A binder for this HTH crp-type domain-containing protein from Actinomycetota has to satisfy several kinds of chemistry at once. The site combines exposed hydrophobic side chains, a turn made of small residues, and both acidic and basic groups, so covering the greasy parts means also accommodating the charges beside them. All structures and binding effects described here were computed, not measured.

Target sequence: MSRLKSTDIALADTMFLDVTGRTAKRLLEMAGESDEFQLPITQEELAGMIGASRERVNKSISSFIKLGWLSQSGEKYIILDRKQLEIRST

Starting binder sequence: MSEAARIMLETAREIHEEIRRFFASYPPSPEEAAYLAEIERFLEDAERQFESNNRAAFYQATDNFWDAVDALEELIRRRLAQ

The two are predicted to dock like this:
Amino acid sequence: MSRLKSTDIALADTMFLDVTGRTAKRLLEMAGESDEFQLPITQEELAGMIGASRERVNKSISSFIKLGWLSQSGEKYIILDRKQLEIRST
Amino acid sequence: MSEAARIMLETAREIHEEIRRFFASYPPSPEEAAYLAEIERFLEDAERQFESNNRAAFYQATDNFWDAVDALEELIRRRLAQ
């Protein structure tokens, strides 16, 4: 792989391809300083506000739950490991 | 239209702009260009439905938009991996 291809991958991930990172970042923004918050919006609206398809956002959130960083019950979200979400969001 | 819908439209515009910025530096393949055209058509539709206050059509247009972005992303990843 040429140096140009590595730079292209990094640029694309920074701009629009890292859906999981963007999901972490948006969730942290919506939470502010609170570890517990509610999003009284549809999954459709959440995905569009994050900036990805519902499928991609759902997969990202599911991965955070499996990793123990986040829990979700309906519209209620609880950040269980804020530092890991912050690391992933960068 | 709701505040959430307004934010959804703003976000779609931002991602579209980022995609165009990426392609300005790294010209698209023919297949990628075709998906970009679809993305632009669905964004145009979403704008129209937002202005017309047609909630159901707006949500469908944004769903179609993100599906096209997903397809474009897969193509870009495939090309960059070669």

The binder, an 82-residue minibinder, approached with helices 1 and 3. Helix 1 ran from the target's E45, G48 and M49 to its M15 and F16. Helix 3 passed the target's E44, crossed its G51–S53 turn and reached its R56 and L17. A script chose each round's substitutions and applied them to the running best, initially the starting design.

## Round 1: M8V/R21F/R77H/R79Y

On helix 1, M8 lay against target E45 and G48, and R21 grazed target M15. On helix 3, R77 paired with target D13 and hydrogen-bonded to the backbone of target L17, while R79 had no lasting partner. With these substitutions, the target was predicted to find the binder a looser partner, and they were dropped.

V8 touched target G48 and M49 but not E45, and H77 kept only a hydrogen bond to D13. Those losses may have outweighed the new packing of F21 on target M15 and Y79 on target R3 and L4, though the effects could not be separated.

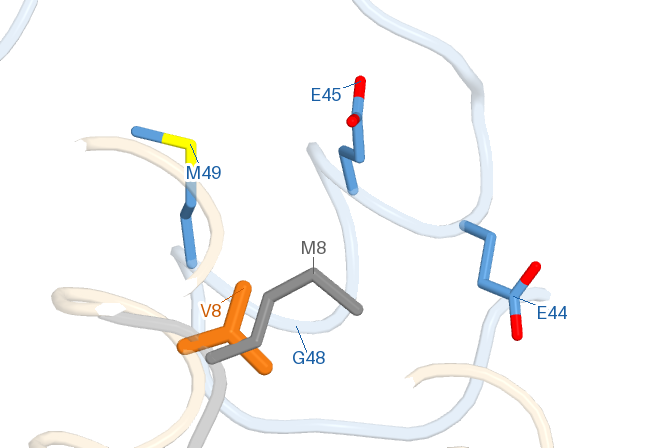
M8V near target E44, E45, G48 and M49, with the old side chain gray, the new one orange and target residues blue. The close-ups each come from a single predicted structure, whose polar contacts are dashed; the text goes by what most predictions agree on, which may be fewer bonds.

## Round 2: T11H

T11, on helix 1, hydrogen-bonded to the backbone of target M49. The modelled interaction with the T11H variant suffered badly, so threonine stayed.

The variant could not be placed reliably on the target. A backbone partner has little freedom to move, and a bulky imidazole probably could not fit where a short hydroxyl side chain had.

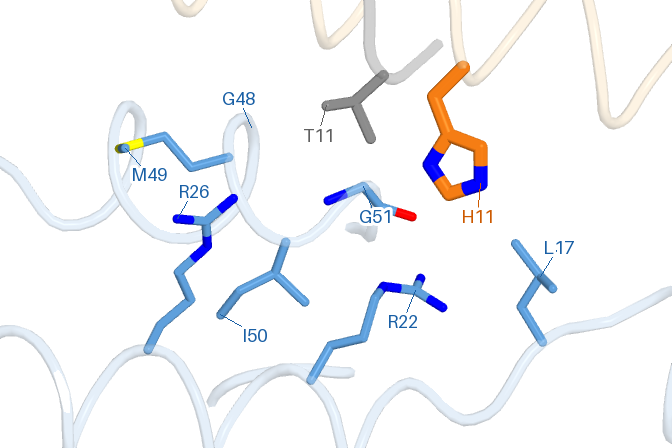
T11H beside target R22, R26 and G48–G51.

## Round 3: M8A

Binder M8, which rested on target E45 and G48, was now changed alone. M8A was evaluated for its effect on binding, and the computed call was unfavorable. The starting design remained the running best.

Alanine reached only G48. Elsewhere, binder Y59 lost its hydrogen bond to E45, and binder F22 left target A12 and F16. Methionine's length may therefore have helped to seat the whole binder.

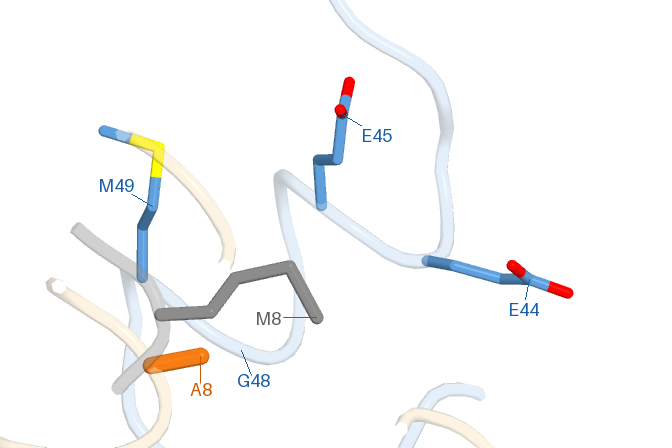
M8A with target E44, E45, G48 and M49.

## Round 4: Y59E/E73W/R77F/Q82D

On helix 3, Y59 hydrogen-bonded to target E45, while E73 and R77 formed salt bridges with target R56 and D13, respectively. The terminal Q82 brushed target M1. If the binder took on this set, its engagement was expected to be severely impaired, and the set was discarded.

No dependable complex emerged. Putting a carboxylate beside the target's E44 and E45 while removing salt bridges was plausibly costly, but no single substitution could be blamed.

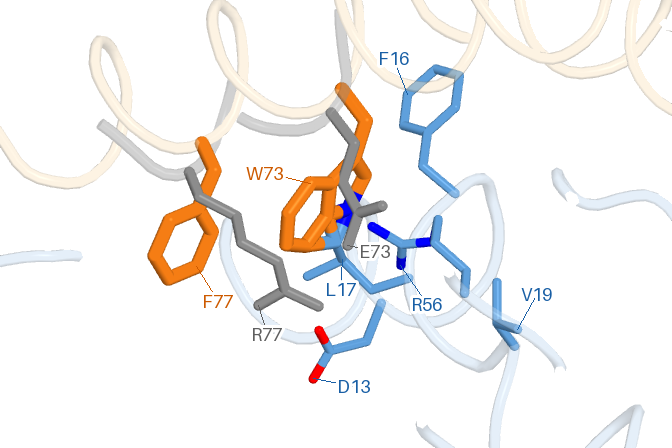
E73W and R77F near target D13, F16, L17 and R56.

## Round 5: A4P/E18Q/W66Y/R77K

On helix 1, A4 touched target E45 and E18 touched target M15. On helix 3, W66 covered the target's G51–S53 turn, and R77 engaged its D13 and L17. With these substitutions built in, the target was predicted to find a tighter partner, and the variant became the running best.

P4 added a contact with target I41; proline is often tolerated at the start of a helix, where its missing amide hydrogen matters little. Y66 still covered the turn, Q18 made only glancing contacts, and K77 kept the D13 salt bridge but released L17. The added packing may have helped, but the credit belonged to the group.

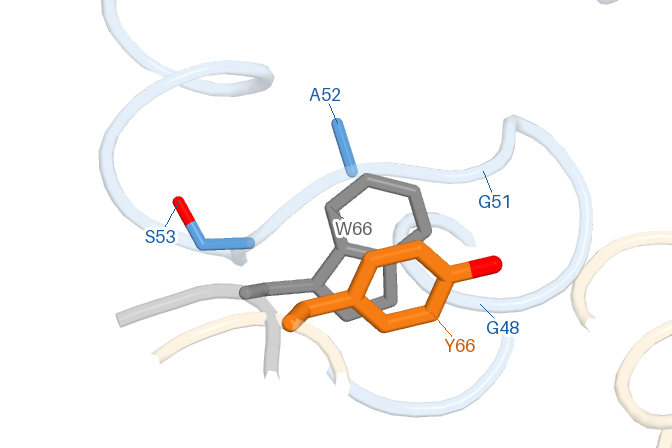
W66Y against target G48, G51, A52 and S53.

## Round 6: Y59K

Binder Y59 lay across target E44 and E45 and hydrogen-bonded to the latter. The predicted interaction with the Y59K variant suffered greatly, and tyrosine was retained.

Lysine might seem a natural match for glutamates, yet it merely leaned on E44, formed no salt bridge and lost E45. Tyrosine's ring and well-placed hydroxyl apparently mattered more than opposite charge.

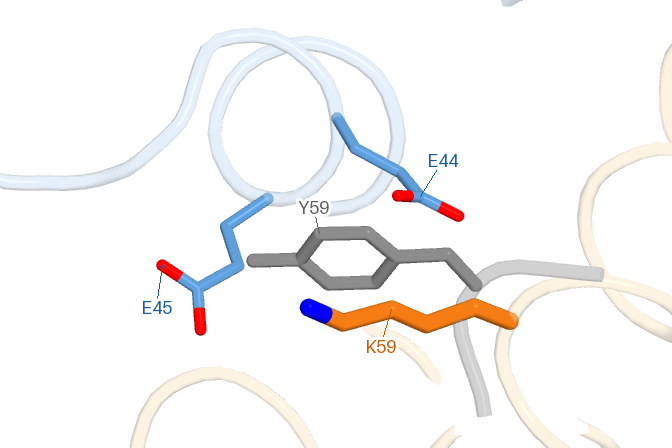
Y59K beside target E44 and E45.

## Round 7: V69F

V69, on helix 3, only skimmed target L17. When V69F was evaluated for binding, the computed call was strongly unfavorable, so valine stayed.

The new ring met target F16 and binder Q18 gained target M15, while binder Y59 slipped off target E44. These contacts did not explain so large a penalty, although the extra bulk may have shifted the helix.

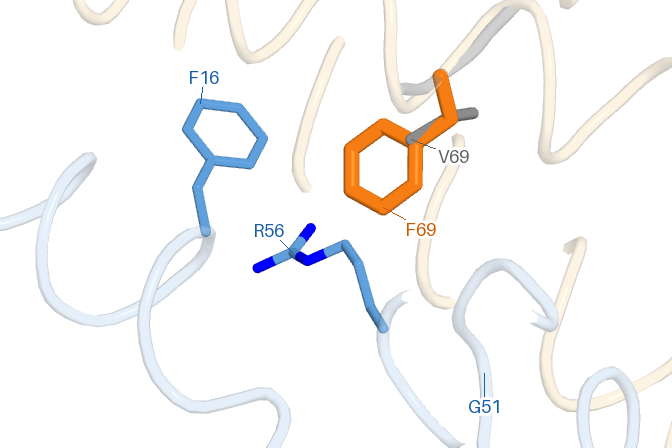
V69F near target F16, G51 and R56, with the old binder laid onto the new pose.

## Round 8: P4Y

Binder P4 sat against target I41 and E45. If the binder took on P4Y, its engagement was expected to be roughly preserved, and the running best kept proline.

Tyrosine held on to I41 and traded E45 for target M49. This end of helix 1 seemed to have room for quite different shapes.

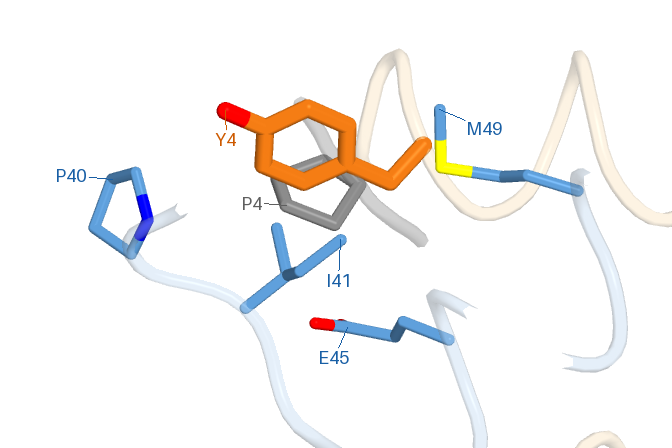
P4Y among target P40, I41, E45 and M49.

## Round 9: M8T/T11S/I15Y/D63Y

On helix 1, M8 now spanned target E45, G48 and M49, T11 bonded to the M49 backbone, and I15 touched target L17. On helix 3, D63 paired with target R54 while lying near target E44. The target was predicted to find this variant a looser partner, and it was set aside.

S11 kept the backbone bond and added one to target R26, and Y15 reached target F16, R22 and G51. T8 also bonded to the M49 backbone, but Y63 found no partner. Binder positions 4 and 8 lost their packing on E45, and Y59 its hydrogen bond there, a possible cause that could not be traced to one substitution.

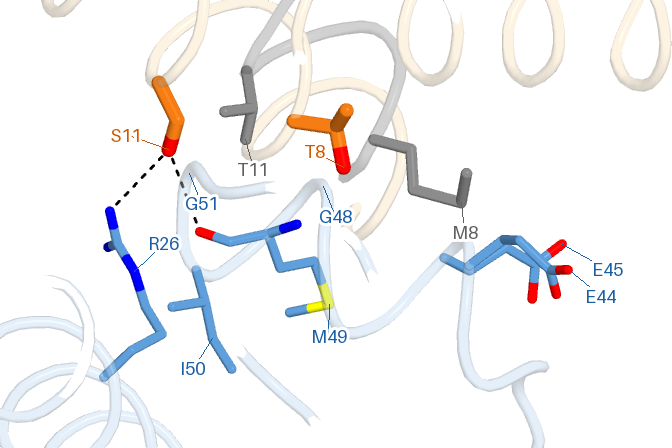
T11S and M8T near target R26, E45, G48 and M49.

## Round 10: T11S/I15E/F22Y/E73W

Along helix 1, T11, I15 and F22 contacted target M49, L17 and F16, respectively. Binder E73 touched F16 too and paired with target R56. The modelled interaction with this variant suffered severely, and nothing was carried forward.

Its placement was too uncertain for contacts to be read. A charge at position 15 near hydrophobic surface, or the loss of E73's salt bridge, could have contributed.

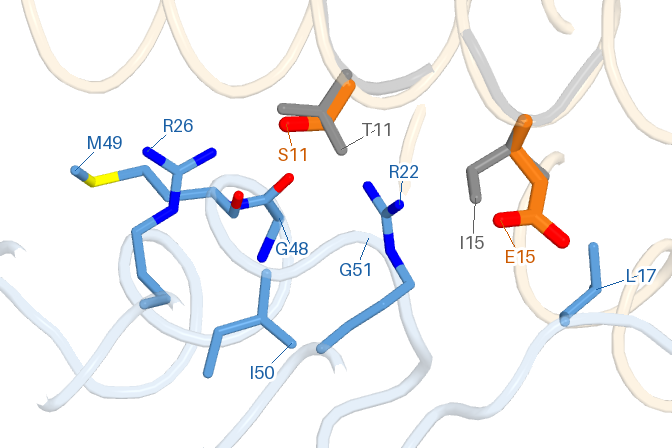
T11S and I15E near target L17, R22, R26 and M49, with the variant laid onto the earlier design's pose.

## Round 11: D63R

Binder D63 had mixed surroundings, attracted by target R54 and repelled by target E44. D63R was evaluated for its effect on binding, and the computed call was favorable. It joined the running best.

Arginine gave up R54 but lay along E44 and formed a salt bridge with it. Farther away, binder F22 gained target L11 and binder L80 gained target D8. Turning a repulsion into an attraction was the likely benefit, which shows why a residue already in a salt bridge can be worth changing.

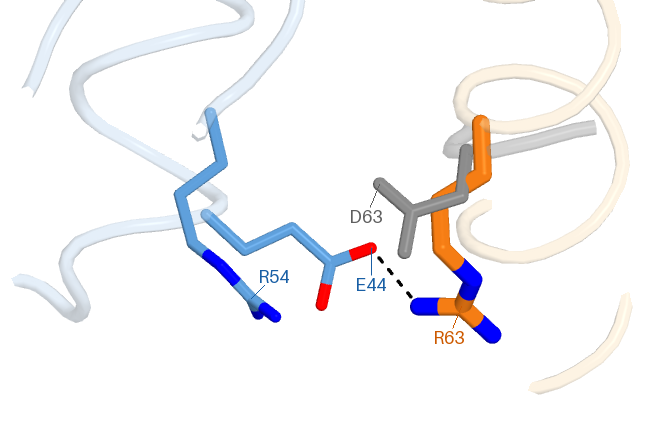
D63R with target E44 and R54.

## Round 12: Y59W

Binder Y59 still rested on target E45 and hydrogen-bonded to it. With Y59W, the binder's engagement was expected to be greatly impaired, so tyrosine remained.

Tryptophan settled on target E44 instead, and binder M8 lost target E45 and M49. As with lysine, the E45 hydrogen bond vanished, suggesting that an aromatic ring alone was not enough.

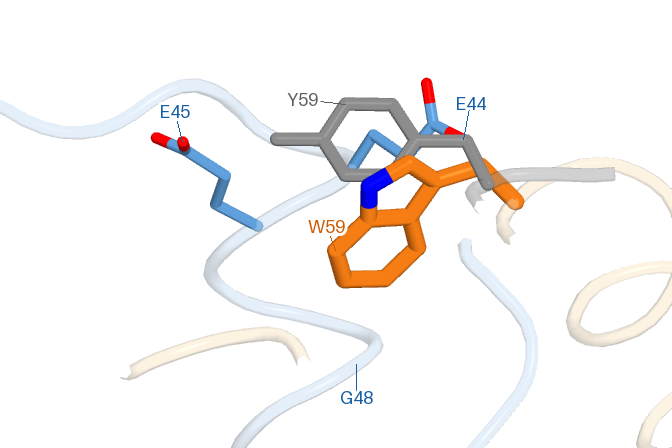
Y59W beside target E44, E45 and G48.

## Round 13: I15L

In the running best, binder I15 made only light contact with target R22 and G51. With I15L built in, the target was predicted to find an essentially unchanged partner, and isoleucine stayed.

Leucine reached target F16, as did binder Q18 and F22, but binder Y26 lost its hydrogen bond to target D8. The gains and losses probably offset each other.

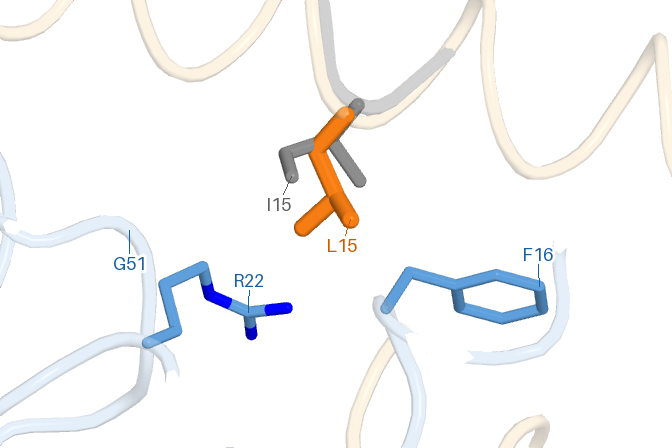
I15L near target F16, R22 and G51.

## Round 14: I15Y/F22V/K77M/Q82Y

Binder I15 grazed target R22 and G51, F22 covered target L11, A12 and M15, K77 leaned on target L17, and Q82 was free. The predicted interaction with this variant suffered heavily, and it was rejected.

Y15 touched G51 and hydrogen-bonded to the M15 backbone, but V22 retained only M15, and neither M77 nor Y82 held the target. Shrinking position 22 may have uncovered hydrophobic surface, though that substitution was never tested alone.

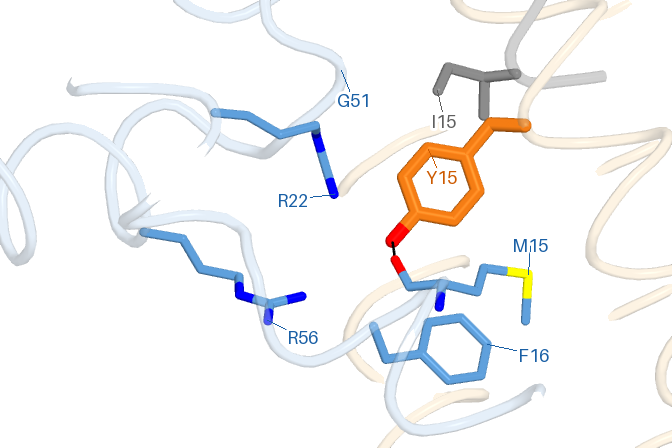
I15Y among target M15, F16, R22 and G51.

## Round 15: M8Y

Binder M8 stretched across target E45, G48 and M49. M8Y was assessed for binding, and the computed call was strongly unfavorable. Methionine was kept.

No trustworthy bound arrangement was found. Glycine lets a neighboring helix come close, perhaps too close for a rigid ring. Together with the shorter replacements, this suggested a need for both reach and flexibility.

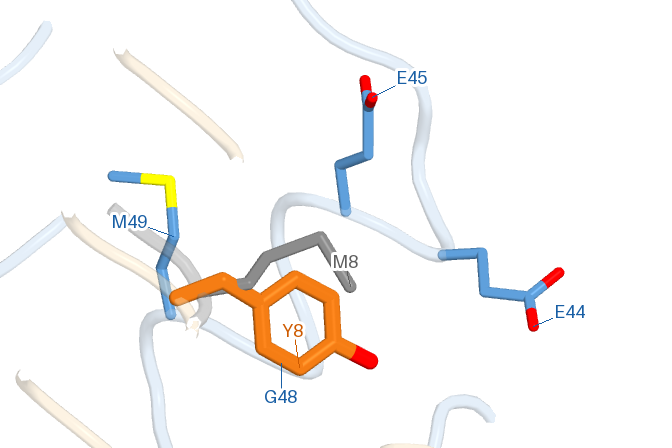
M8Y with target E44, E45, G48 and M49.

## Round 16: Y26K/D70N/L72V/E73I

Y26, in a binder loop, hydrogen-bonded to target D8 and touched target L11. On helix 3, D70 and E73 paired with target R56, D70 also bonded to target S53, and L72 brushed target F16. If the binder took on this set, its engagement was expected to be impaired, and the running best stood.

K26 and V72 had no stable contacts, N70 scarcely reached R56, and I73 touched only F16. Leaving R56 without its acidic partners was a plausible cost, inseparable here from the loss of Y26.

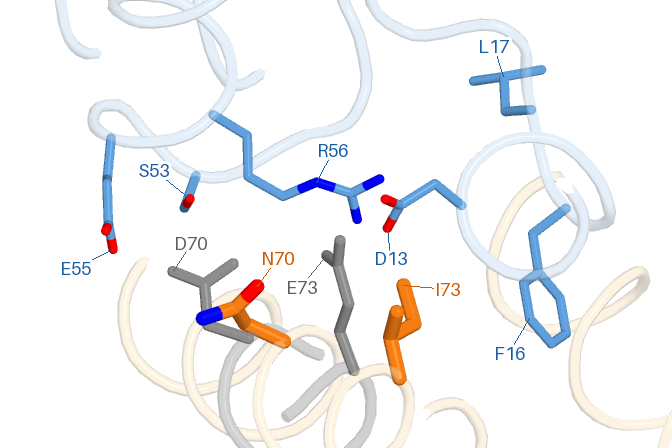
E73I and D70N near target F16, S53 and R56.

## Round 17: R55Y

R55, on binder helix 3, formed a salt bridge with target E45. The modelled interaction with the R55Y variant was largely unaffected, and arginine was retained.

Tyrosine made no persistent contact, while binder F22 shifted from target L11 and M15 to F16. The salt bridge may have been worth little, as is common when water competes for the charges.

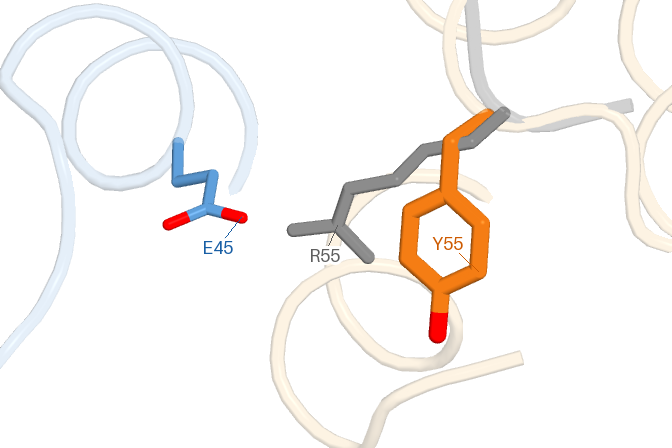
R55Y beside target E45.

## The resulting design

The overall best was A4P/E18Q/D63R/W66Y/R77K, combining rounds 5 and 11. It was predicted to bind better than the starting design, and its interface was modelled with confidence.

Final binder sequence: MSEPARIMLETAREIHEQIRRFFASYPPSPEEAAYLAEIERFLEDAERQFESNNRAAFYQATRNFYDAVDALEELIKRRLAQ

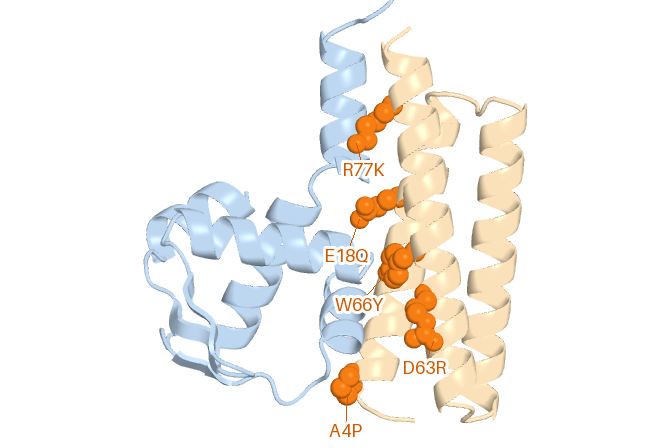
The whole final complex, with the target pale blue, the binder pale orange and side chains that differ from the start as orange spheres.

## What the target wants

Around the target's E44–M49 helix, the predictions favored a long, flexible methionine at binder position 8, a small hydrogen-bonding threonine at 11, tyrosine at 59 for target E45, and arginine at 63 for target E44. Each preference had support from a single substitution. Less directly, contacts and grouped substitutions favored aromatic residues at binder positions 22 and 26 against the target's D8–M15 stretch, an aromatic at 66 over its turn, and acids at 70 and 73 facing its R56.

Binder positions 4, 15 and 55 tolerated tyrosine, leucine and tyrosine, respectively, without predicted gain. The predictions argued against rings at binder positions 8, 11 and 69, against shortening 8, and against giving up the hydrogen bond from Y59 to target E45, even for an opposite charge or a larger ring.